# Fitting a nanobody to a carrier domain

A surface that mixes aliphatic side chains with hydroxyls and carboxylates poses a chemical problem: a binder must cover the greasy parts without stripping water from polar groups it cannot satisfy. Here that surface belongs to a carrier domain-containing protein from Dactylosporangium, and the binder is a 117-residue nanobody. All structures below are computed models, so every effect on binding is a prediction rather than a measurement.

Target sequence: MSNTSVAATVDERMSRIRQIVVDELELDLAPEELDGQASFVDEYEADSLALIQIVSRMDRELGVKLAPAEIERLVNLEAIRAAVEAQG

Starting nanobody: QVQLAESGGGLVQPGGSLRLSCSASGGFEGFYIVGWYRQAPGKQRELVASIITLLITTTNYADSVKGRFTISRDNVEKRVYLEMNNLKPEDTAVYYCNAGYVNDEYWGQGTQVTVSS

Co-folded model of the target and the binder:
């Protein structure tokens, strides 16, 4: 039995993170339509502020805190998933 | 605690130039947002320029300084600079360095810039 509010599975966290990404990048997509391999910068035209806001909301809303090295590798959703799994 | 220190302020004639510098104790590693703000007497503090470096680098400028001011970051010297050219009397203010990690931010003590003939 998990006794924390963050006992959500990696999949549940990623569902929430997909919504955060759609919101902050102002995409006209459903969260499930995001391509996990697509570059935030190159394919979704993210700027640095949007990327920082994604990381900020992951911390504030989900309790997901990334080390600086992890933040600097957050090029797509697969990189985010890998970072979230590493905390498990 | 991170401490930010500004330098490079002073008195200059209109049309002149100054270069402000900001240093952080321990350097700027992990600070993805660094900016310069200014506050003139009786006015609210306003953003002048920011440099944001995560995956790519983005710079932003207030309309009033666009084309005259340039923000830059030097990772070797561990400093952030504001190059100010073609200074005008309305640029007179205390200039503050601001640095942010994801959910934290820090302010310097400020450096006075006075543009007067």
């Amino acid at each position: 039995m998990s006794n924390t509010s963050v006992a959500a599975t990696v999949d549940e966290r990623m569902s929430r993170i997909r919504q955060i990404v759609v919101d902050e990048l102002e995409l006209d997509l459903a969260p499930e339509e995001l391509d996990g391999q697509a570059s935030f910068v190159d394919e979704y035209e993210a700027d640095s502020l949007a990327l920082i806001q994604i990381v900020s909301r992951m911390d504030r809303e989900l309790g997901v805190k990334l080390a600086p090295a992890e933040i600097e590798r957050l090029v797509n959703l697969e990189a985010i998933r890998a970072a979230v799994e590493a905390q498990g | 605690q991170v401490q930010l220190a500004e330098s490079g302020g002073g008195l200059v004639q209109p049309g002149g130039s100054l270069r402000l510098s900001c240093s952080a104790s321990g350097g700027f590693e992990g600070f993805y947002i660094v900016g310069w703000y200014r506050q003139a007497p009786g006015k609210q503090r306003e953003l002048v320029a920011s440099i944001i470096t995560l995956l790519i680098t983005t710079t932003n400028y207030a309309d009033s300084v666009k084309g005259r001011f340039t923000i830059s970051r030097d990772n070797v010297e561990k400093r952030v600079y504001l190059e100010m050219n073609n200074l005008k009397p309305e640029d007179t203010a205390v200039y503050y360095c601001n640095a942010g990690y994801v959910n934290d931010e820090y302010w310097g003590q400020g450096t006075q810039v006075t543009v007067s003939s």

Numbering runs sequentially along each chain, not by an antibody scheme, and mutations always refer to the binder. Each candidate is compared with the parent sequence, the best design so far. The starting nanobody has no reliably modeled binding position.

## Candidate 1: I56V

I56V is predicted to be neutral. It trims a methyl group from CDR2, but neither version settles on the target, so there are no contacts to interpret. The parent sequence stays.

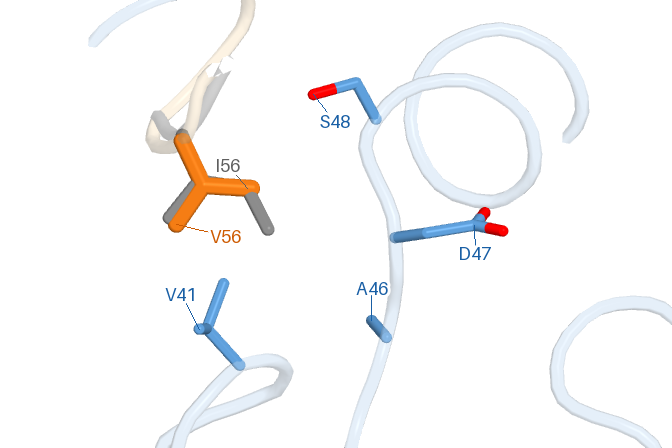
I56V near target Val41, Ala46, Asp47 and Ser48, with the old side chain gray, the new one orange and target residues blue. The close-ups each come from a single predicted structure, whose polar contacts are dashed; the description keeps to bonds found in a majority of the models.

## Candidate 2: G30N/Y32F

With G30N/Y32F in CDR1, predicted binding is improved, and a defined complex appears. Binder Asn30 rests on target Pro68, while Phe32 lies against target Ile52, Pro68, Ile71 and Glu72. Dropping the tyrosine hydroxyl may suit this largely nonpolar patch, although either mutation could be responsible. Both enter the parent sequence.

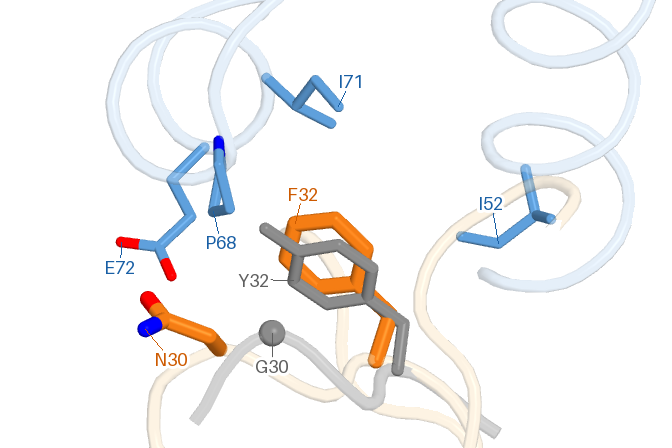
Y32F and G30N beside target Ile52, Pro68, Ile71 and Glu72.

## Candidate 3: F32M/L54F

F32M/L54F is predicted to be strongly deleterious, and the model no longer places the binder reliably. In the parent sequence, Leu54 of CDR2 touches target Leu51 and shares target Ile52, Ile71 and Glu72 with binder Phe32. Both replacements are hydrophobic, which suggests that shape also matters.

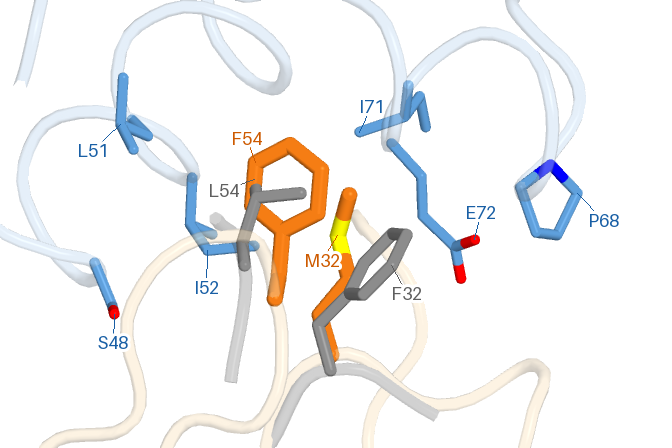
L54F and F32M, overlaid on the parent's pose, near target Leu51, Ile52, Pro68 and Ile71.

## Candidate 4: F32H/I56V

F32H/I56V leaves predicted binding essentially unchanged. Binder His32 keeps target Pro68 and Ile71, loses target Ile52 and hydrogen-bonds to Glu72. Binder Val56 retains the isoleucine's contacts with target Val41 and Asp47, adding packing and a backbone hydrogen bond at Ser48. Binder Ile52 and Val102 also gain packing. Gains and losses may cancel, and the pair is not kept.

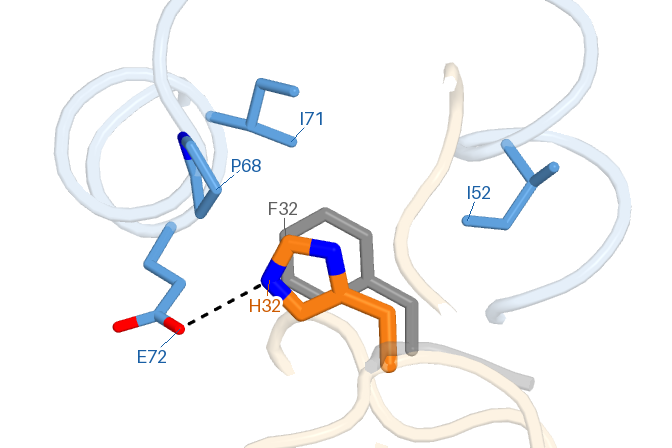
F32H among target Ile52, Pro68, Ile71 and Glu72.

## Candidate 5: I52Q/T58S

I52Q/T58S is expected to hurt badly, and no dependable complex remains. In the parent's CDR2, Ile52 packs against target Ser48 and Leu49 and makes a backbone hydrogen bond to Ser48, whereas Thr58 only grazes Asp47 and Ser48. Putting a polar amide beside the target leucine is a plausible cause, though not an isolated one.

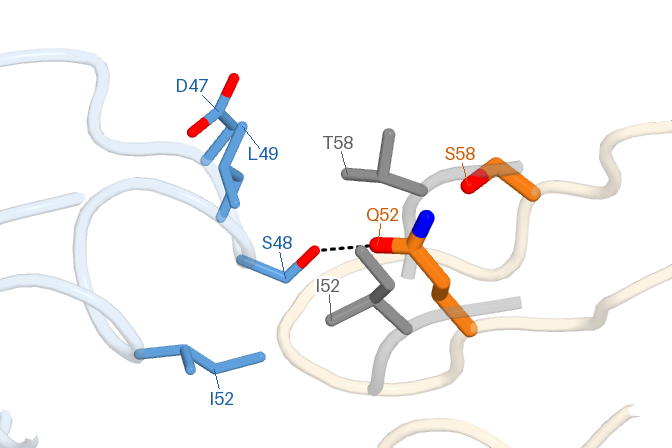
I52Q and T58S near target Asp47, Ser48, Leu49 and Ile52.

## Candidate 6: F32L/L54Q

F32L/L54Q is predicted to be severely damaging, with the binder's position becoming uncertain. Leucine lacks the flat face of binder Phe32, and glutamine brings polarity to where binder Leu54 meets target Leu51, Ile52 and Ile71. Either could undermine the hydrophobic cluster.

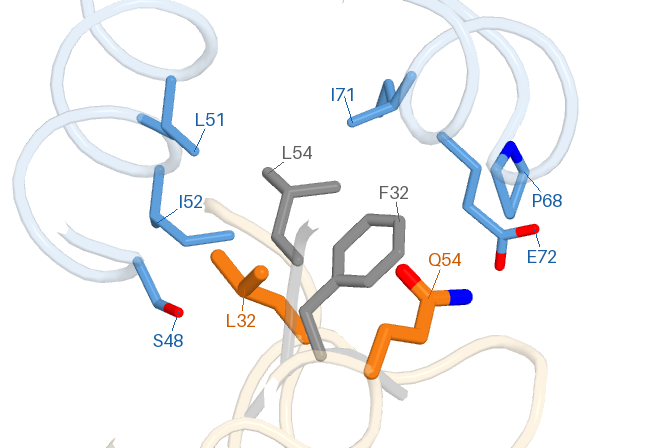
L54Q and F32L, overlaid on the parent's pose, near target Leu51, Ile52, Pro68 and Ile71.

## Candidate 7: I52T/T57S

For I52T/T57S, predicted binding is sharply reduced, and the docking is unresolved. Binder Thr57 only brushes target Ser48, so suspicion falls more on position 52. Threonine keeps isoleucine's branching but offers target Leu49 less nonpolar surface.

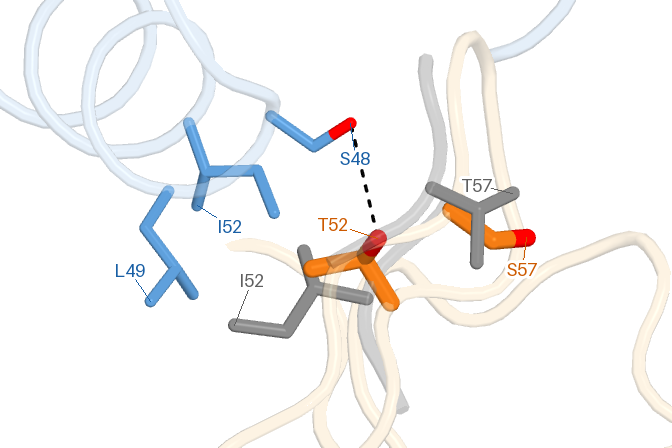
I52T and T57S beside target Ser48, Leu49 and Ile52.

## Candidate 8: F32W

F32W alone is predicted to be highly deleterious. The ring contacts with target Ile52, Pro68, Ile71 and Glu72 give way to an uncertain placement. The larger indole presumably fits this patch less well than a phenyl ring.

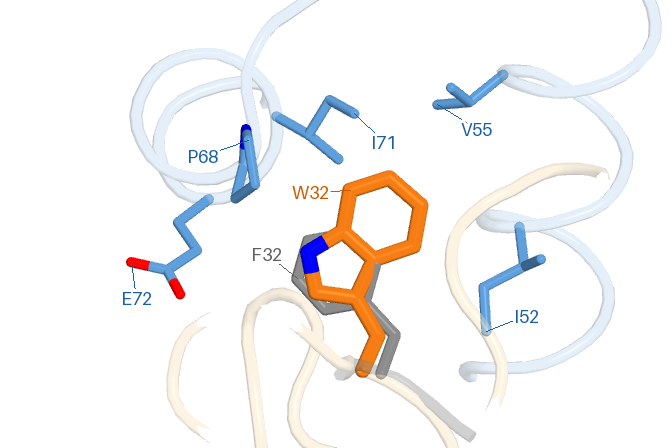
F32W near target Ile52, Val55, Pro68, Ile71 and Glu72.

## Candidate 9: E29G/I56V

E29G/I56V is expected to help greatly. Binder Glu29 in CDR1 only skims target Glu72, and Gly29 makes no steady contact, so the mutation may relieve repulsion between carboxylates or free the loop. Binder Val56 adds target Ser48 to its Val41 and Asp47 contacts, and binder Thr58 gains a backbone hydrogen bond to Ser48.

Earlier candidates containing I56V were neutral, which hints at a role for E29G, but it is never tested alone. Both mutations are carried forward.

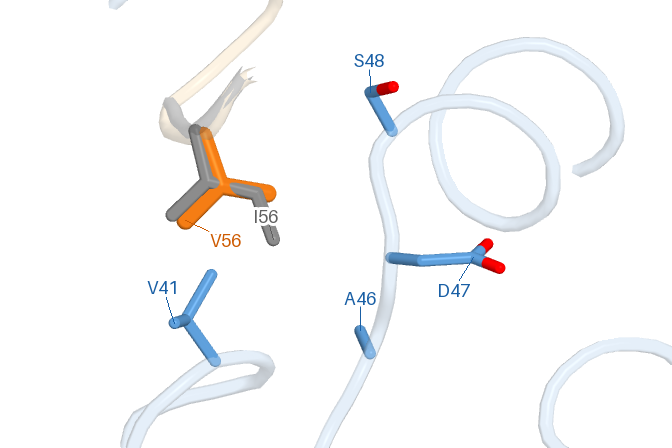
I56V beside target Val41, Ala46, Asp47 and Ser48.

## Candidate 10: I33M

I33M in CDR1 is predicted to be deleterious. Methionine still touches target Ile52, as isoleucine does, but binder Thr58 loses its backbone hydrogen bond to target Ser48. The branched side chain may hold the neighboring loops in better register.

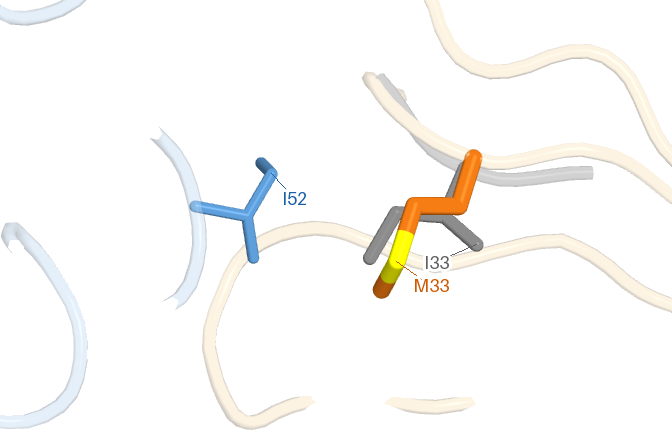
I33M next to target Ile52.

## Candidate 11: F32K/N103L

Predicted binding is greatly reduced by F32K/N103L. Binder Lys32 forms a salt bridge with target Glu72 but abandons Ile52, Pro68 and Ile71. In CDR3, Leu103 touches target Ser56 without the asparagine's hydrogen bonds to Ser56 and Asp59, and binder Tyr101 and Val102 lose packing too. The ion pair and some new CDR2 contacts apparently cannot repay these losses.

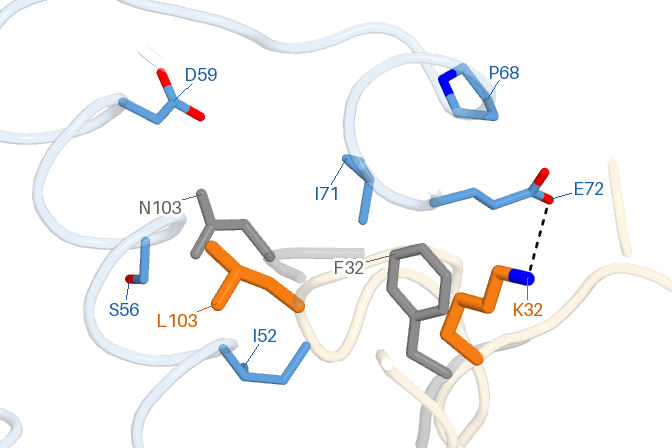
F32K and N103L with target Ile52, Ser56, Asp59, Pro68, Ile71 and Glu72.

## Candidate 12: T58S/Y101D

T58S/Y101D is predicted to be very damaging. Binder Ser58 still hydrogen-bonds to target Ser48, though its side chain no longer reaches that residue's backbone. Asp101 in CDR3 stays against target Pro68, where a carboxylate is probably a poor substitute for a ring. Binder Asn103 also loses its hydrogen bonds to target Ser56 and Asp59, despite added packing elsewhere.

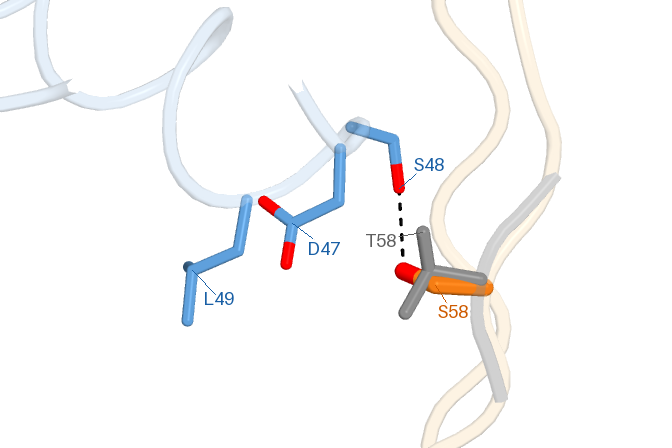
T58S beside target Asp47, Ser48 and Leu49.

## Candidate 13: L54A/N103K

L54A/N103K is expected to hurt severely, leaving no trustworthy docking. Alanine is probably too short to fill the space among target Leu51, Ile52 and Ile71. Lysine could in principle pair with target Asp59, but it is much longer than the asparagine that bonds to both Ser56 and Asp59. Their separate effects are unknown.

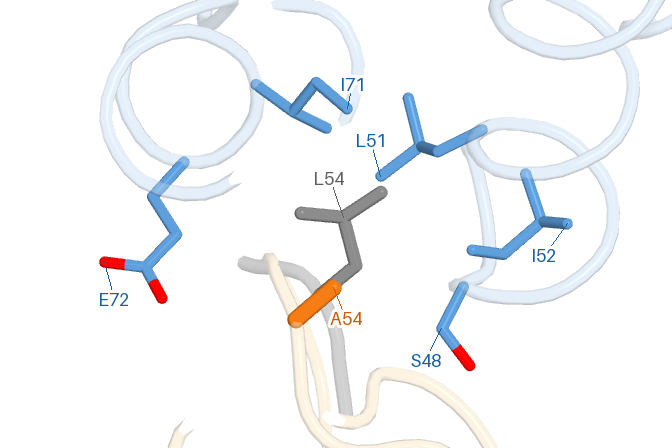
L54A, overlaid on the parent's pose, near target Leu51, Ile52, Ile71 and Glu72.

## Candidate 14: F32W/Y101V

F32W/Y101V is predicted to be strongly deleterious. Binder Trp32 keeps the phenylalanine's neighbors and adds a hydrogen bond to target Glu72. Val101, however, loses the tyrosine's contact with target Pro68, and binder Thr58 loses its backbone hydrogen bond to target Ser48.

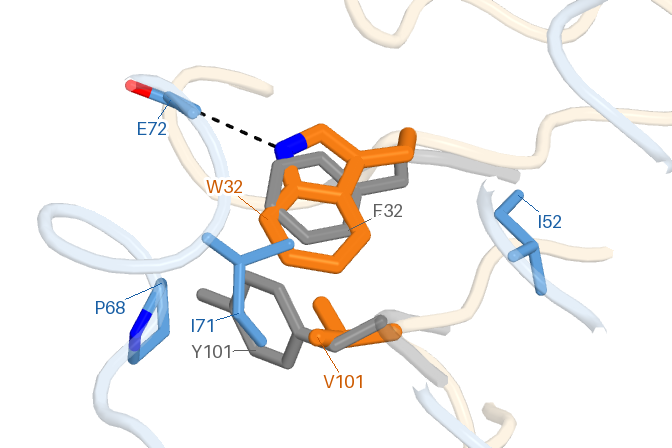
F32W and Y101V near target Ile52, Pro68, Ile71 and Glu72.

## Candidate 15: F32W

On the current parent sequence, F32W alone reduces predicted binding, though less severely. The indole again keeps the packing and hydrogen-bonds to target Glu72, so the contacts do not explain the decline. Comparison with candidate 14 suggests that Y101V carries a cost of its own.

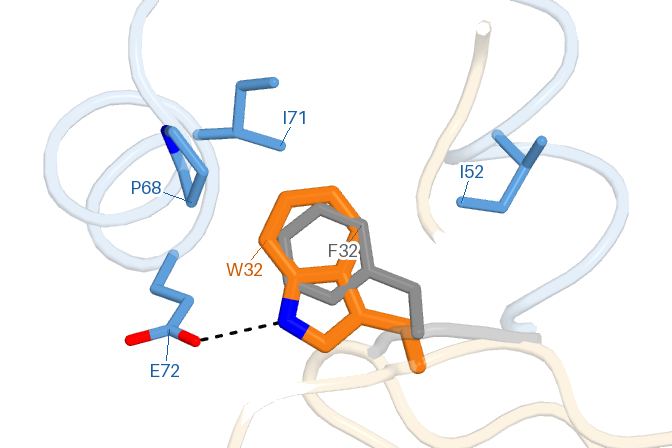
F32W among target Ile52, Pro68, Ile71 and Glu72.

## Candidate 16: V56L/V102W

With V56L/V102W, predicted binding is drastically reduced, and the model finds no settled arrangement. Binder Val56 normally fits against target Val41, Asp47 and Ser48, and binder Val102 in CDR3 against target Val55 and Ser56. Enlarging either may crowd the interface.

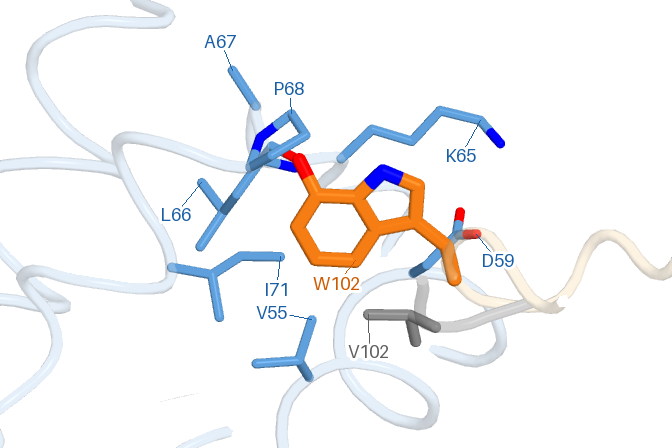
V102W near target Val55, Asp59, Lys65, Pro68 and Ile71.

## Candidate 17: T53S/V56K

T53S/V56K is expected to hurt considerably. In CDR2, Ser53 gives up a faint contact with target Ser48. Binder Lys56 still touches target Val41 and Asp47 and trades packing on Ser48 for a backbone hydrogen bond. No salt bridge to Asp47 appears, so its charge may go uncompensated.

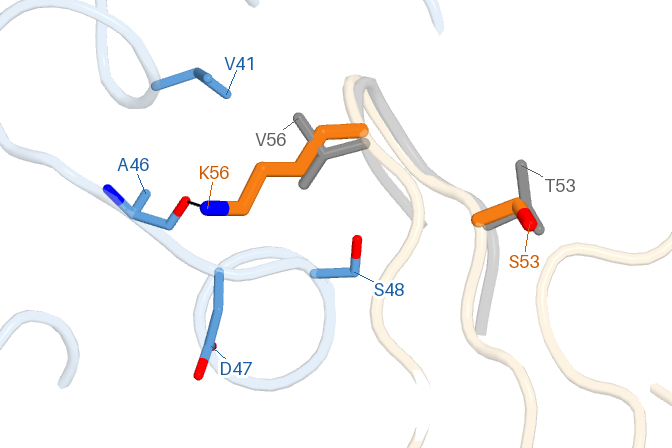
V56K and T53S near target Val41, Ala46, Asp47 and Ser48.

## Candidate 18: L54F/N103H

L54F/N103H is predicted to be highly damaging, and the binding position is again undefined. Phenylalanine may be too bulky for the leucine's place among target Leu51, Ile52 and Ile71. Histidine may not reproduce the asparagine's bonds to target Ser56 and Asp59.

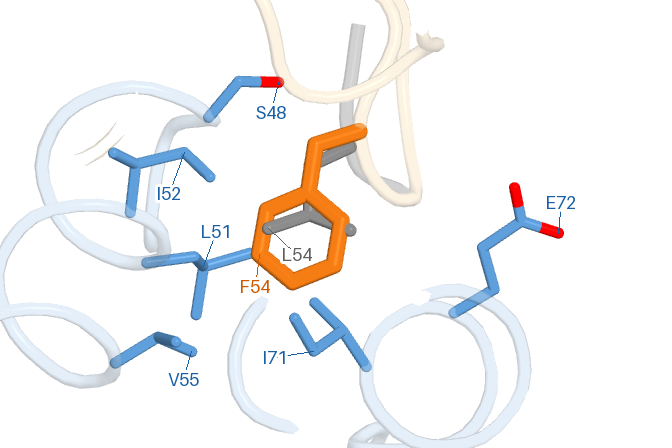
L54F among target Leu51, Ile52, Val55, Ile71 and Glu72.

## Candidate 19: T58D

T58D is predicted to be advantageous. Binder Asp58 loses the hydrogen bond made by the threonine's own backbone, but its side chain bonds to both the backbone and hydroxyl of target Ser48. A carboxylate is a strong acceptor, which may explain the gain despite nearby target Asp47. Binder Asn103 also adds packing on target Ser56. The mutation is kept.

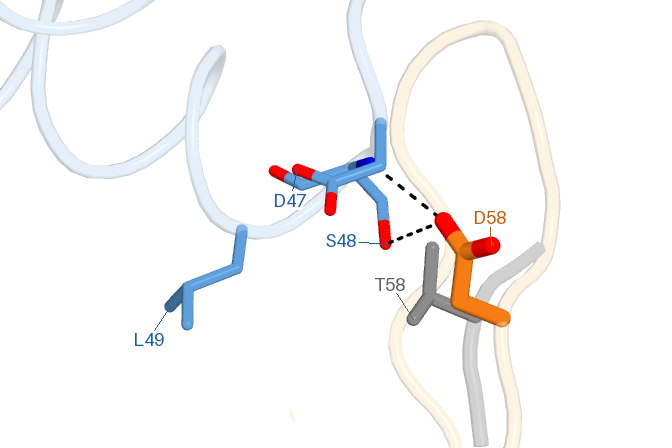
T58D beside target Asp47, Ser48 and Leu49.

## What this target wants from a binder

The best design carries E29G/G30N/Y32F/I56V/T58D. Its interface is confidently modeled, and its predicted binding is far better than that of the start.

Final nanobody: QVQLAESGGGLVQPGGSLRLSCSASGGFGNFFIVGWYRQAPGKQRELVASIITLLVTDTNYADSVKGRFTISRDNVEKRVYLEMNNLKPEDTAVYYCNAGYVNDEYWGQGTQVTVSS

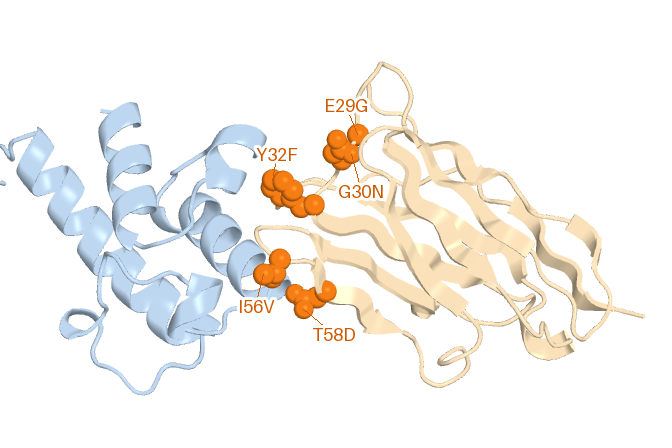
The final complex, with the target pale blue, the binder pale orange and side chains that differ from the start as orange spheres.

The predictions favor a closely fitted hydrophobic center. Binder Phe32, Ile33 and Leu54 converge on target Ile52, with Phe32 extending to Pro68 and Ile71, and Leu54 to Leu51 and Ile71. Binder Tyr101 adds a ring against target Pro68. Branched aliphatic residues surround this center: binder Ile52 on target Leu49, binder Val56 on target Val41, binder Val102 on target Val55, and the untested binder Leu55 on target Val41, Leu51 and Val75.

At the edges, the models favor short polar side chains: binder Asp58 for target Ser48, and binder Asn103 for target Ser56 and Asp59. Glycine at binder position 29, in place of an acid near target Glu72, also accompanies a large predicted gain.

The predictions disfavor tryptophan at binder position 32, methionine at 33 and valine at 101. With less certainty, because the evidence comes from paired mutations, they also disfavor resizing Leu54, polar residues at 52, extra bulk at 56 or 102, replacing Asn103, and charges at 32, 56 or 101. In these models, a new hydrogen bond or salt bridge to target Glu72 never brings a net gain.